# Reshaping a minibinder against elongation factor 1-beta

The target is elongation factor 1-beta from Candidatus Woesearchaeota, or possibly one domain of it.

Target sequence: MGVMIVTLRIMPEGVEINLEPIKKRAVEIVTEFGGRGCKAELNEVAFGLKAIMLMFSVDEKLGSTEKLEKKIAAIKGVSSAEVTDLRRAIG

Starting binder: SKMEEFIKKIFKALGEPENASPEGREIRREFVEKLRRGKTKEELLEIADKLVVKLGEVVFKEKPGISPSERREIVKIKKRQLAKLIDEYFQ

Here is the predicted structure of the unmutated complex.
Amino acid sequence: MGVMIVTLRIMPEGVEINLEPIKKRAVEIVTEFGGRGCKAELNEVAFGLKAIMLMFSVDEKLGSTEKLEKKIAAIKGVSSAEVTDLRRAIG
Amino acid sequence: SKMEEFIKKIFKALGEPENASPEGREIRREFVEKLRRGKTKEELLEIADKLVVKLGEVVFKEKPGISPSERREIVKIKKRQLAKLIDEYFQ
């Protein structure tokens, strides 16, 4: 009975990309995957470039996040989607 | 002047707070002089590419959470952004 806390970073293809519709689509995809309590923020990464940071919980039984990452990376205007932190919730 | 406004655009695109460190200011000083001496589009493109790489070394040192693949993505995006500014300068 384990819950994993996932942090995922979404990188845009360029500085001109509007991140808000991408953020909305990504939250929807996370929810369909089984993610709960998804929080999304726009954060500066480097060189004035912003990225989307998602944090959500999933049941450990759902396995690999690779399928989720690929689906988010397929959103128009997304360059990459990578899990940057994965932790078991302390309970 | 046109050249000075161009230089301002270059460094604004690179996230001016991130290039305000002592190392970043030195790189800025060096590359301002190089940009002023550039005569062709090809010369300015080469100078801009080197600027992104060199300033990136300073920026990414302070951001160990950015993966090597993400660093390459960011550099690519910024080189493209600067190339566009150079195209505009030569119109």

All structures and binding effects here are predictions from computer-built interfaces, not measurements.

## Round 1: p.Ile77Leu

Binder Ile77, in helix 4, rests against the target's Glu13 and Gly14. With leucine, the design ranks lower than the template, the best design so far. Leu77 keeps target Glu13 but trades Gly14 for Leu49, suggesting that side-chain shape matters here.

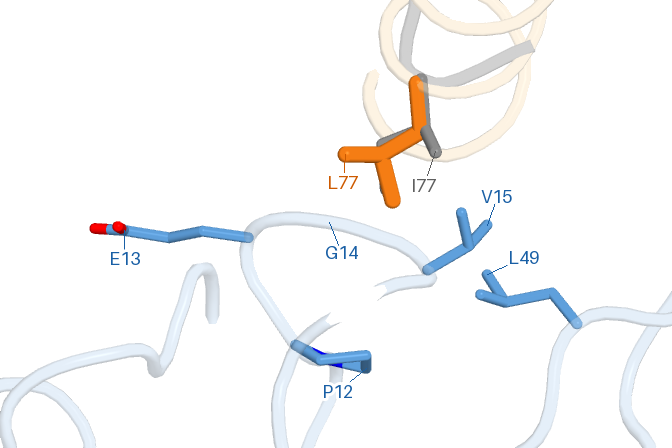
p.Ile77Leu near target Glu13, Gly14 and Leu49, with the old side chain gray, the new one orange and target residues blue. Only one of the repeated predictions is pictured each time, with dashes for its possible hydrogen bonds; the text follows the consensus of the predictions, so the two can differ.

## Round 2: p.Leu14Phe

From helix 1, binder Leu14 touches the target's loop residue Phe47. The swap is predicted to be harmful. Phenylalanine still reaches Phe47, but binder Lys63 stops packing against target Val45 and Ala46. The bulkier ring may shift how the binder sits.

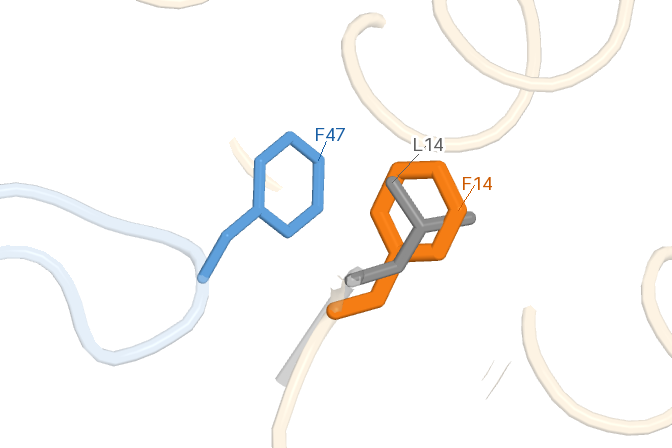
p.Leu14Phe beside target Phe47, with the old binder overlaid on the new pose.

## Round 3: p.Val59Gln

Binder Val59, in helix 3, also leans on target Phe47. The glutamine variant scores below the template. It keeps that contact and adds a hydrogen bond to Phe47's backbone, while binder Lys63 leaves target Ala46. The contacts do not clearly explain the drop.

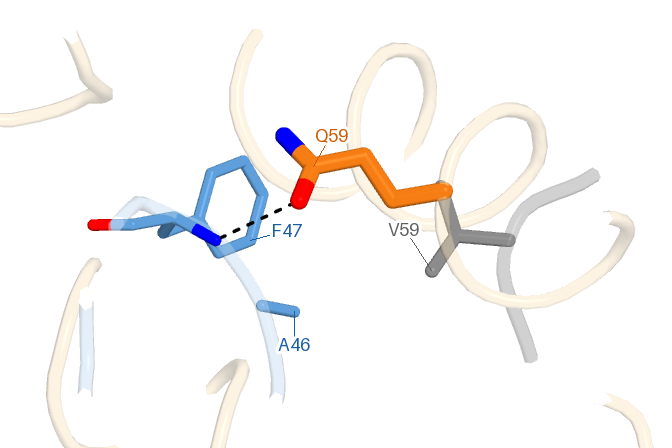
p.Val59Gln with target Ala46 and Phe47.

## Round 4: p.Ile74Ala

In helix 4, binder Ile74 spans target Met11 and Phe47. Shortening it gives weaker predicted binding. Alanine reaches only Phe47, from which binder Leu14 and Val59 withdraw, so isoleucine probably supports the surrounding hydrophobic cluster.

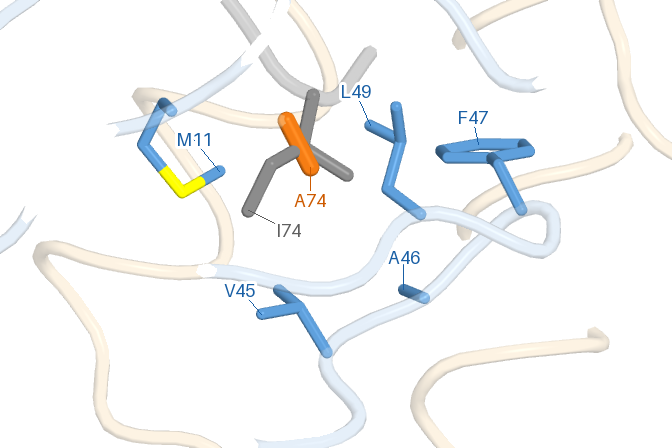
p.Ile74Ala among target Met11, Val45 and Phe47.

## Round 5: p.Val52Trp + p.Leu55Met

Both binder positions lie in helix 3, where Val52 grazes target Phe47 and Leu55 sits firmly against it. The pair ranks far lower. No reliable binding arrangement emerges; crowding by tryptophan is plausible, but neither swap is tested alone.

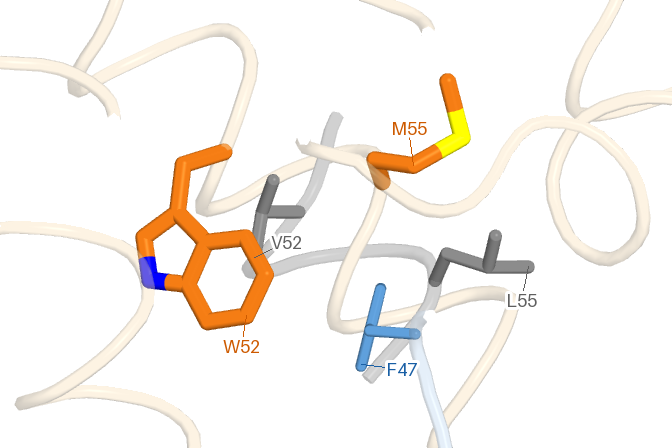
p.Val52Trp + p.Leu55Met with target Phe47.

## Round 6: p.Glu70Leu

Binder Glu70, in helix 4, forms a salt bridge with target Arg9 but lies near the similarly negative target Glu82. Leucine is predicted to be helpful, and this design becomes the template. Leu70 lies against target Arg9 and Met11. Nonpolar contact and relief from repulsion apparently outweigh the lost salt bridge.

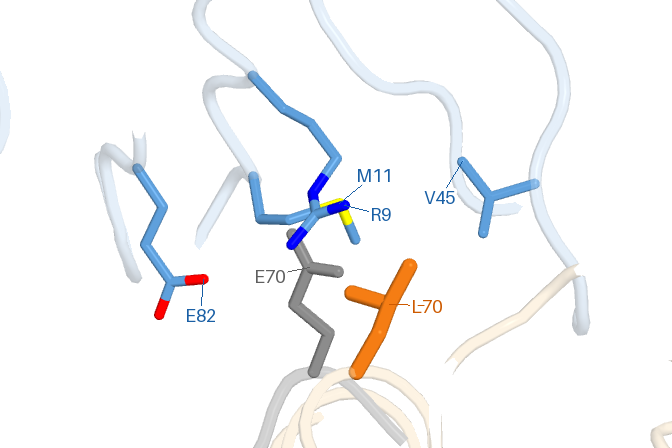
p.Glu70Leu near target Arg9, Met11 and Glu82.

## Round 7: p.Lys78Val

Binder Lys78, also in helix 4, touches target Phe47 and hydrogen-bonds to its backbone. Valine scores above the template and is carried forward. It keeps only the packing, but binder Gly15 gains a backbone-to-backbone hydrogen bond with Phe47, and binder Ile74 gains target Val45 and Ala46. A compact, uncharged side chain may let this target loop settle closer.

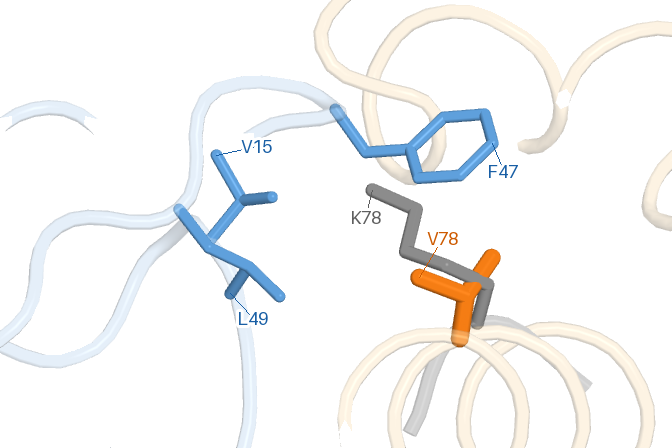
p.Lys78Val with target Val15, Phe47 and Leu49.

## Round 8: p.Ala13Leu

Binder Ala13, in helix 1, only brushes target Val15 and Phe47. The swap is predicted to be harmless but no help, so the template stays. Leucine merely skims Phe47, and its extra bulk seems to go unused.

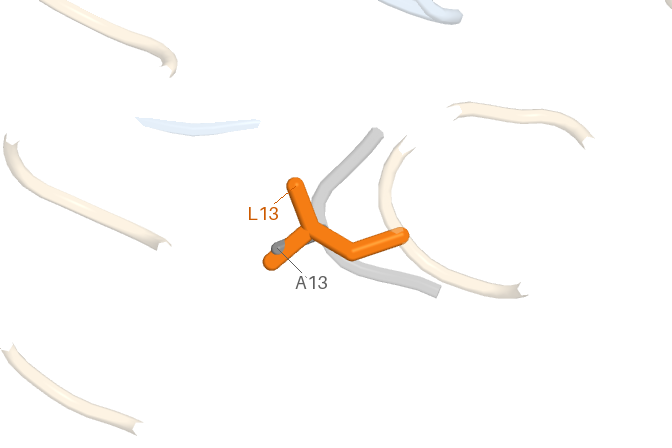
p.Ala13Leu, with no target residue near enough to draw.

## Round 9: p.Arg80Glu

Binder Arg80, in helix 4, has a marginal contact with target Ser79. Reversing its charge leaves the ranking about level, and the template stands. Glutamate finds no lasting partner on the target, consistent with a peripheral position.

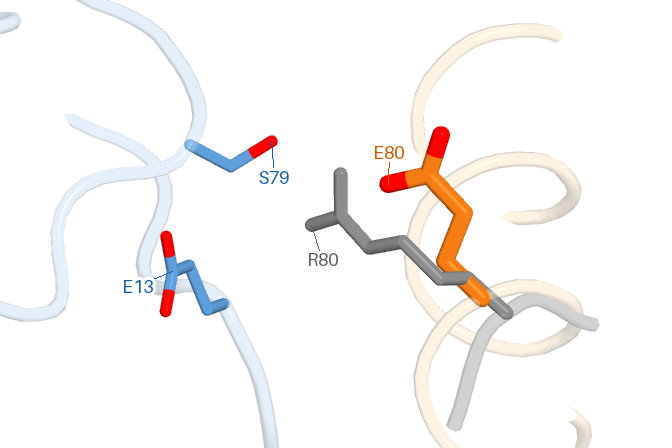
p.Arg80Glu with target Glu13 and Ser79.

## Round 10: p.Glu73Tyr + p.Ile74Trp

Binder Glu73, in helix 4, touches target Met11 and hydrogen-bonds to Ser80, close to the negative Glu82. Binder Ile74 now contacts target Val45, Ala46, Phe47 and Leu49. This design scores far below the template. Its placement on the target is uncertain, perhaps because neighboring large rings cannot fit.

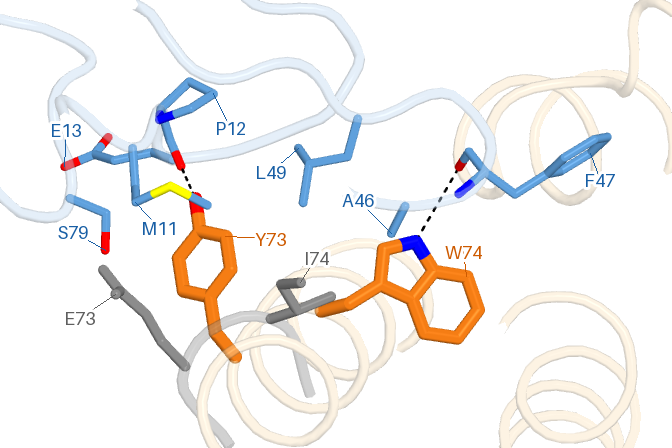
p.Glu73Tyr + p.Ile74Trp with target Met11, Ala46, Phe47 and Leu49.

## Round 11: p.Glu73Tyr

Here only binder Glu73, the partner of target Met11 and Ser80, changes. Predicted binding is much weaker. Tyrosine loses both interactions and hardly reaches target Ser80 and Glu82, suggesting a poor fit for the ring. This swap suffices for a large loss, leaving tryptophan's share in round 10 unknown.

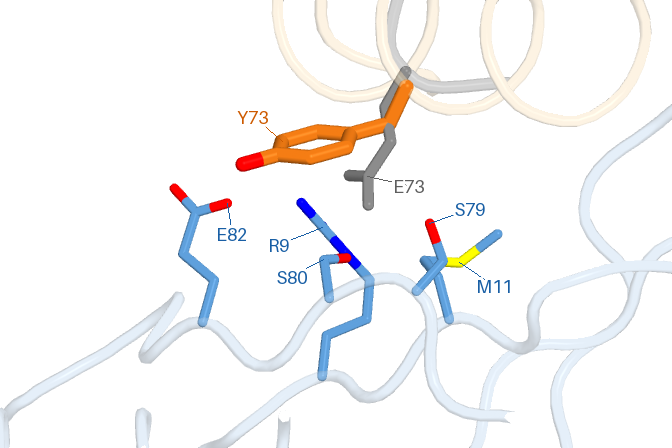
p.Glu73Tyr near target Met11, Ser80 and Glu82.

## Round 12: p.Ala13Pro + p.Glu73Gln

Binder Ala13 sits at the fringe of target Val15 and Phe47, while binder Glu73 engages target Met11 and Ser80. Together the swaps rank lower. Pro13 remains marginal, and Gln73 keeps the Ser80 hydrogen bond but loses Met11. That loss, or proline disturbing helix 1, could be responsible.

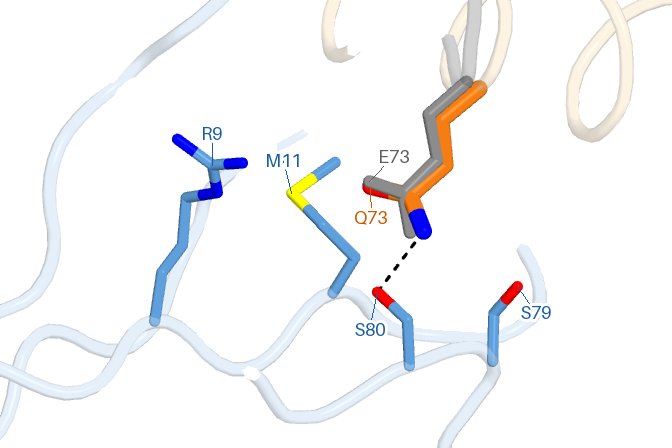
p.Glu73Gln with target Met11 and Ser80.

## Round 13: p.Leu70Pro

Binder Leu70 covers target Arg9 and Met11. Proline is predicted to be harmful. It loses Met11 and scarcely meets Arg9, so it probably lacks the necessary reach and may also distort helix 4.

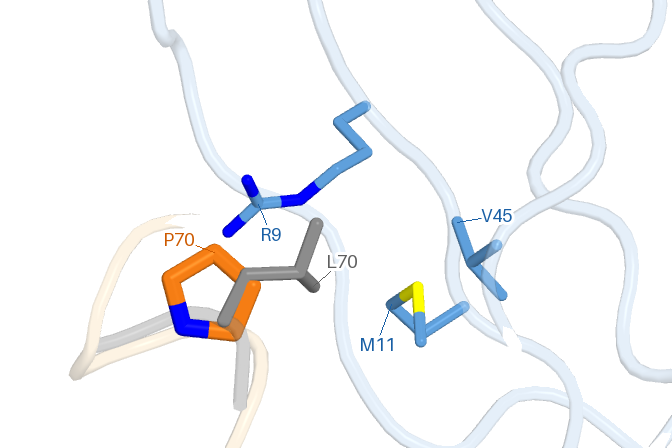
p.Leu70Pro near target Arg9 and Met11.

## Round 14: p.Val59Gln + p.Lys63Arg

Binder Val59 touches target Phe47, and Lys63, in a binder loop, lies along target Val45 and Ala46. The pair is predicted to bind more tightly and becomes the template. Gln59 hydrogen-bonds to the backbone of target Phe47 and Arg63 to that of Val45, while they keep packing against Phe47 and Ala46, respectively.

Exposed backbone offers good partners for such polar side chains. Yet glutamine alone ranked lower in round 3, so the gain may depend on arginine, the pairing or the intervening swaps.

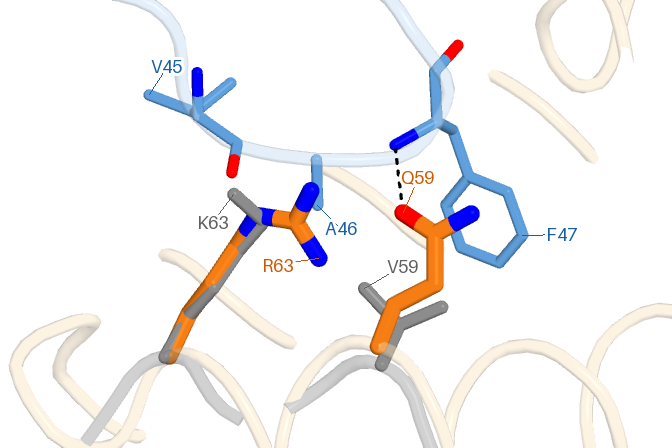
p.Val59Gln + p.Lys63Arg along target Val45, Ala46 and Phe47.

## Round 15: p.Lys12His + p.Ile77Lys

Binder Lys12, in helix 1, makes a salt bridge with target Glu16, and binder Ile77 now nestles among target Met11, Glu13, Leu49 and Ser79. The result ranks far lower. His12 loses the bridge. Lys77 hydrogen-bonds to target Ser79 and the Pro12 backbone but gives up Met11 and Leu49. Either the missing charge pair or the lost hydrophobic contact could explain this.

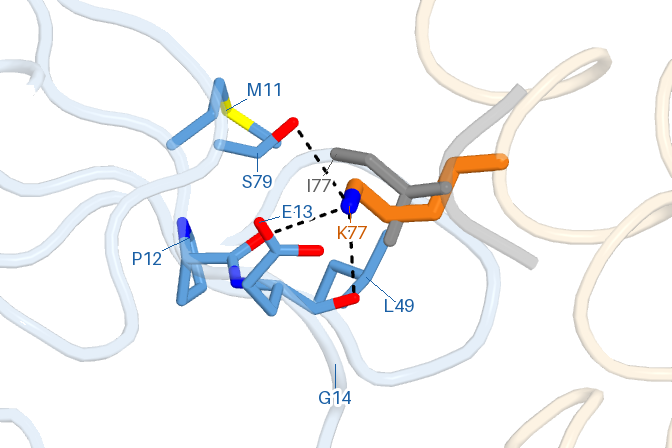
p.Ile77Lys among target Met11, Pro12, Glu13, Leu49 and Ser79.

## Round 16: p.Leu55Val + p.Gln59Ile

Binder Leu55 and Gln59 both touch target Phe47, with Gln59 also bonding to its backbone. Predicted binding weakens. Both replacements still reach Phe47, and Ile59 adds target Ala46, but the hydrogen bond disappears. That may matter, as may placing two beta-branched residues in helix 3.

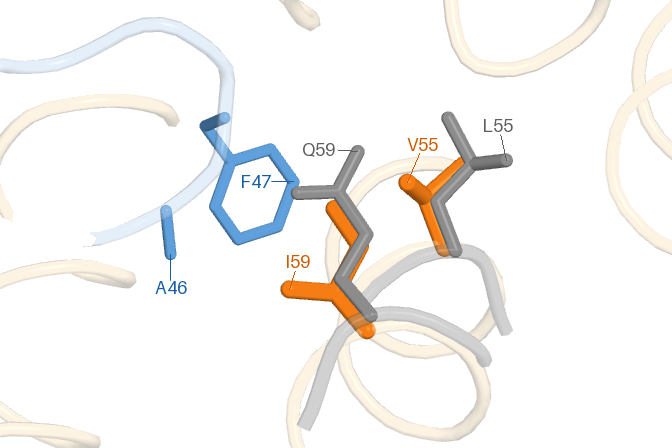
p.Leu55Val + p.Gln59Ile with target Ala46 and Phe47.

## Round 17: p.Leu14Arg

Binder Leu14 still rests on target Phe47. With arginine, the design scores far below the template. Arg14 leaves the ring and only grazes target Val15 and Gly48, probably because a charged group suits this hydrophobic cluster poorly.

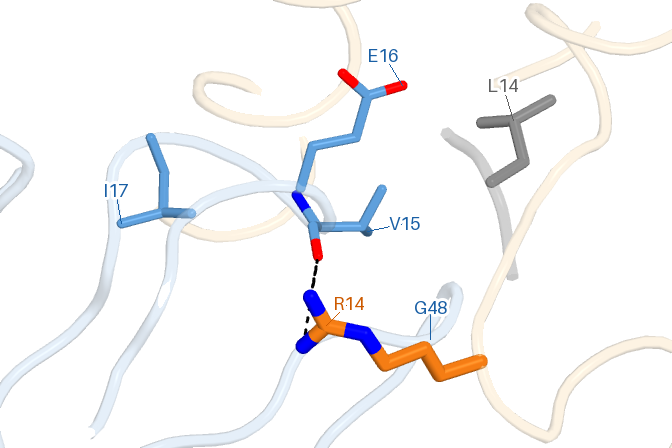
p.Leu14Arg near target Val15 and Gly48, with the old binder overlaid on the new pose.

## What this target wants

The best design comes from round 14 and carries p.Val59Gln + p.Lys63Arg + p.Glu70Leu + p.Lys78Val. It ranks far higher than the start, and its interface is predicted with confidence.

Final binder: SKMEEFIKKIFKALGEPENASPEGREIRREFVEKLRRGKTKEELLEIADKLVVKLGEVQFKERPGISPSLRREIVKIVKRQLAKLIDEYFQ

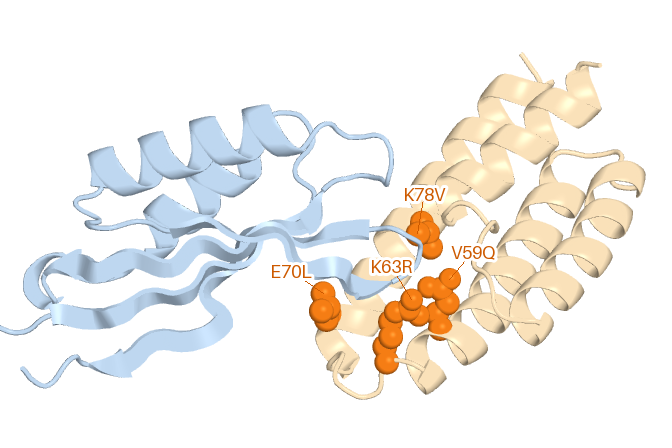
The final complex, with the target pale blue, the binder pale orange and side chains that differ from the start as orange spheres.

The predictions favor surrounding target Phe47 with aliphatic side chains: binder Leu14, Leu55, Ile74 and Val78. Along the backbone of target Val45 to Phe47, they favor the hydrogen-bond donors Gln59 and Arg63, introduced together. Around target Met11, they favor binder Leu70 and Ile77 for packing, with Glu73 also bonding to target Ser80. The salt bridge from binder Lys12 to target Glu16 may contribute, though it is never tested alone.

The predictions argue against aromatic rings at binder positions 14 and 73, arginine at 14, proline at 70, alanine at 74 and even leucine at 77. Designs with tryptophan at 52 or 74, or lysine at 77, also fare poorly, though each carries another swap. Leucine at 13 and glutamate at 80 make little predicted difference.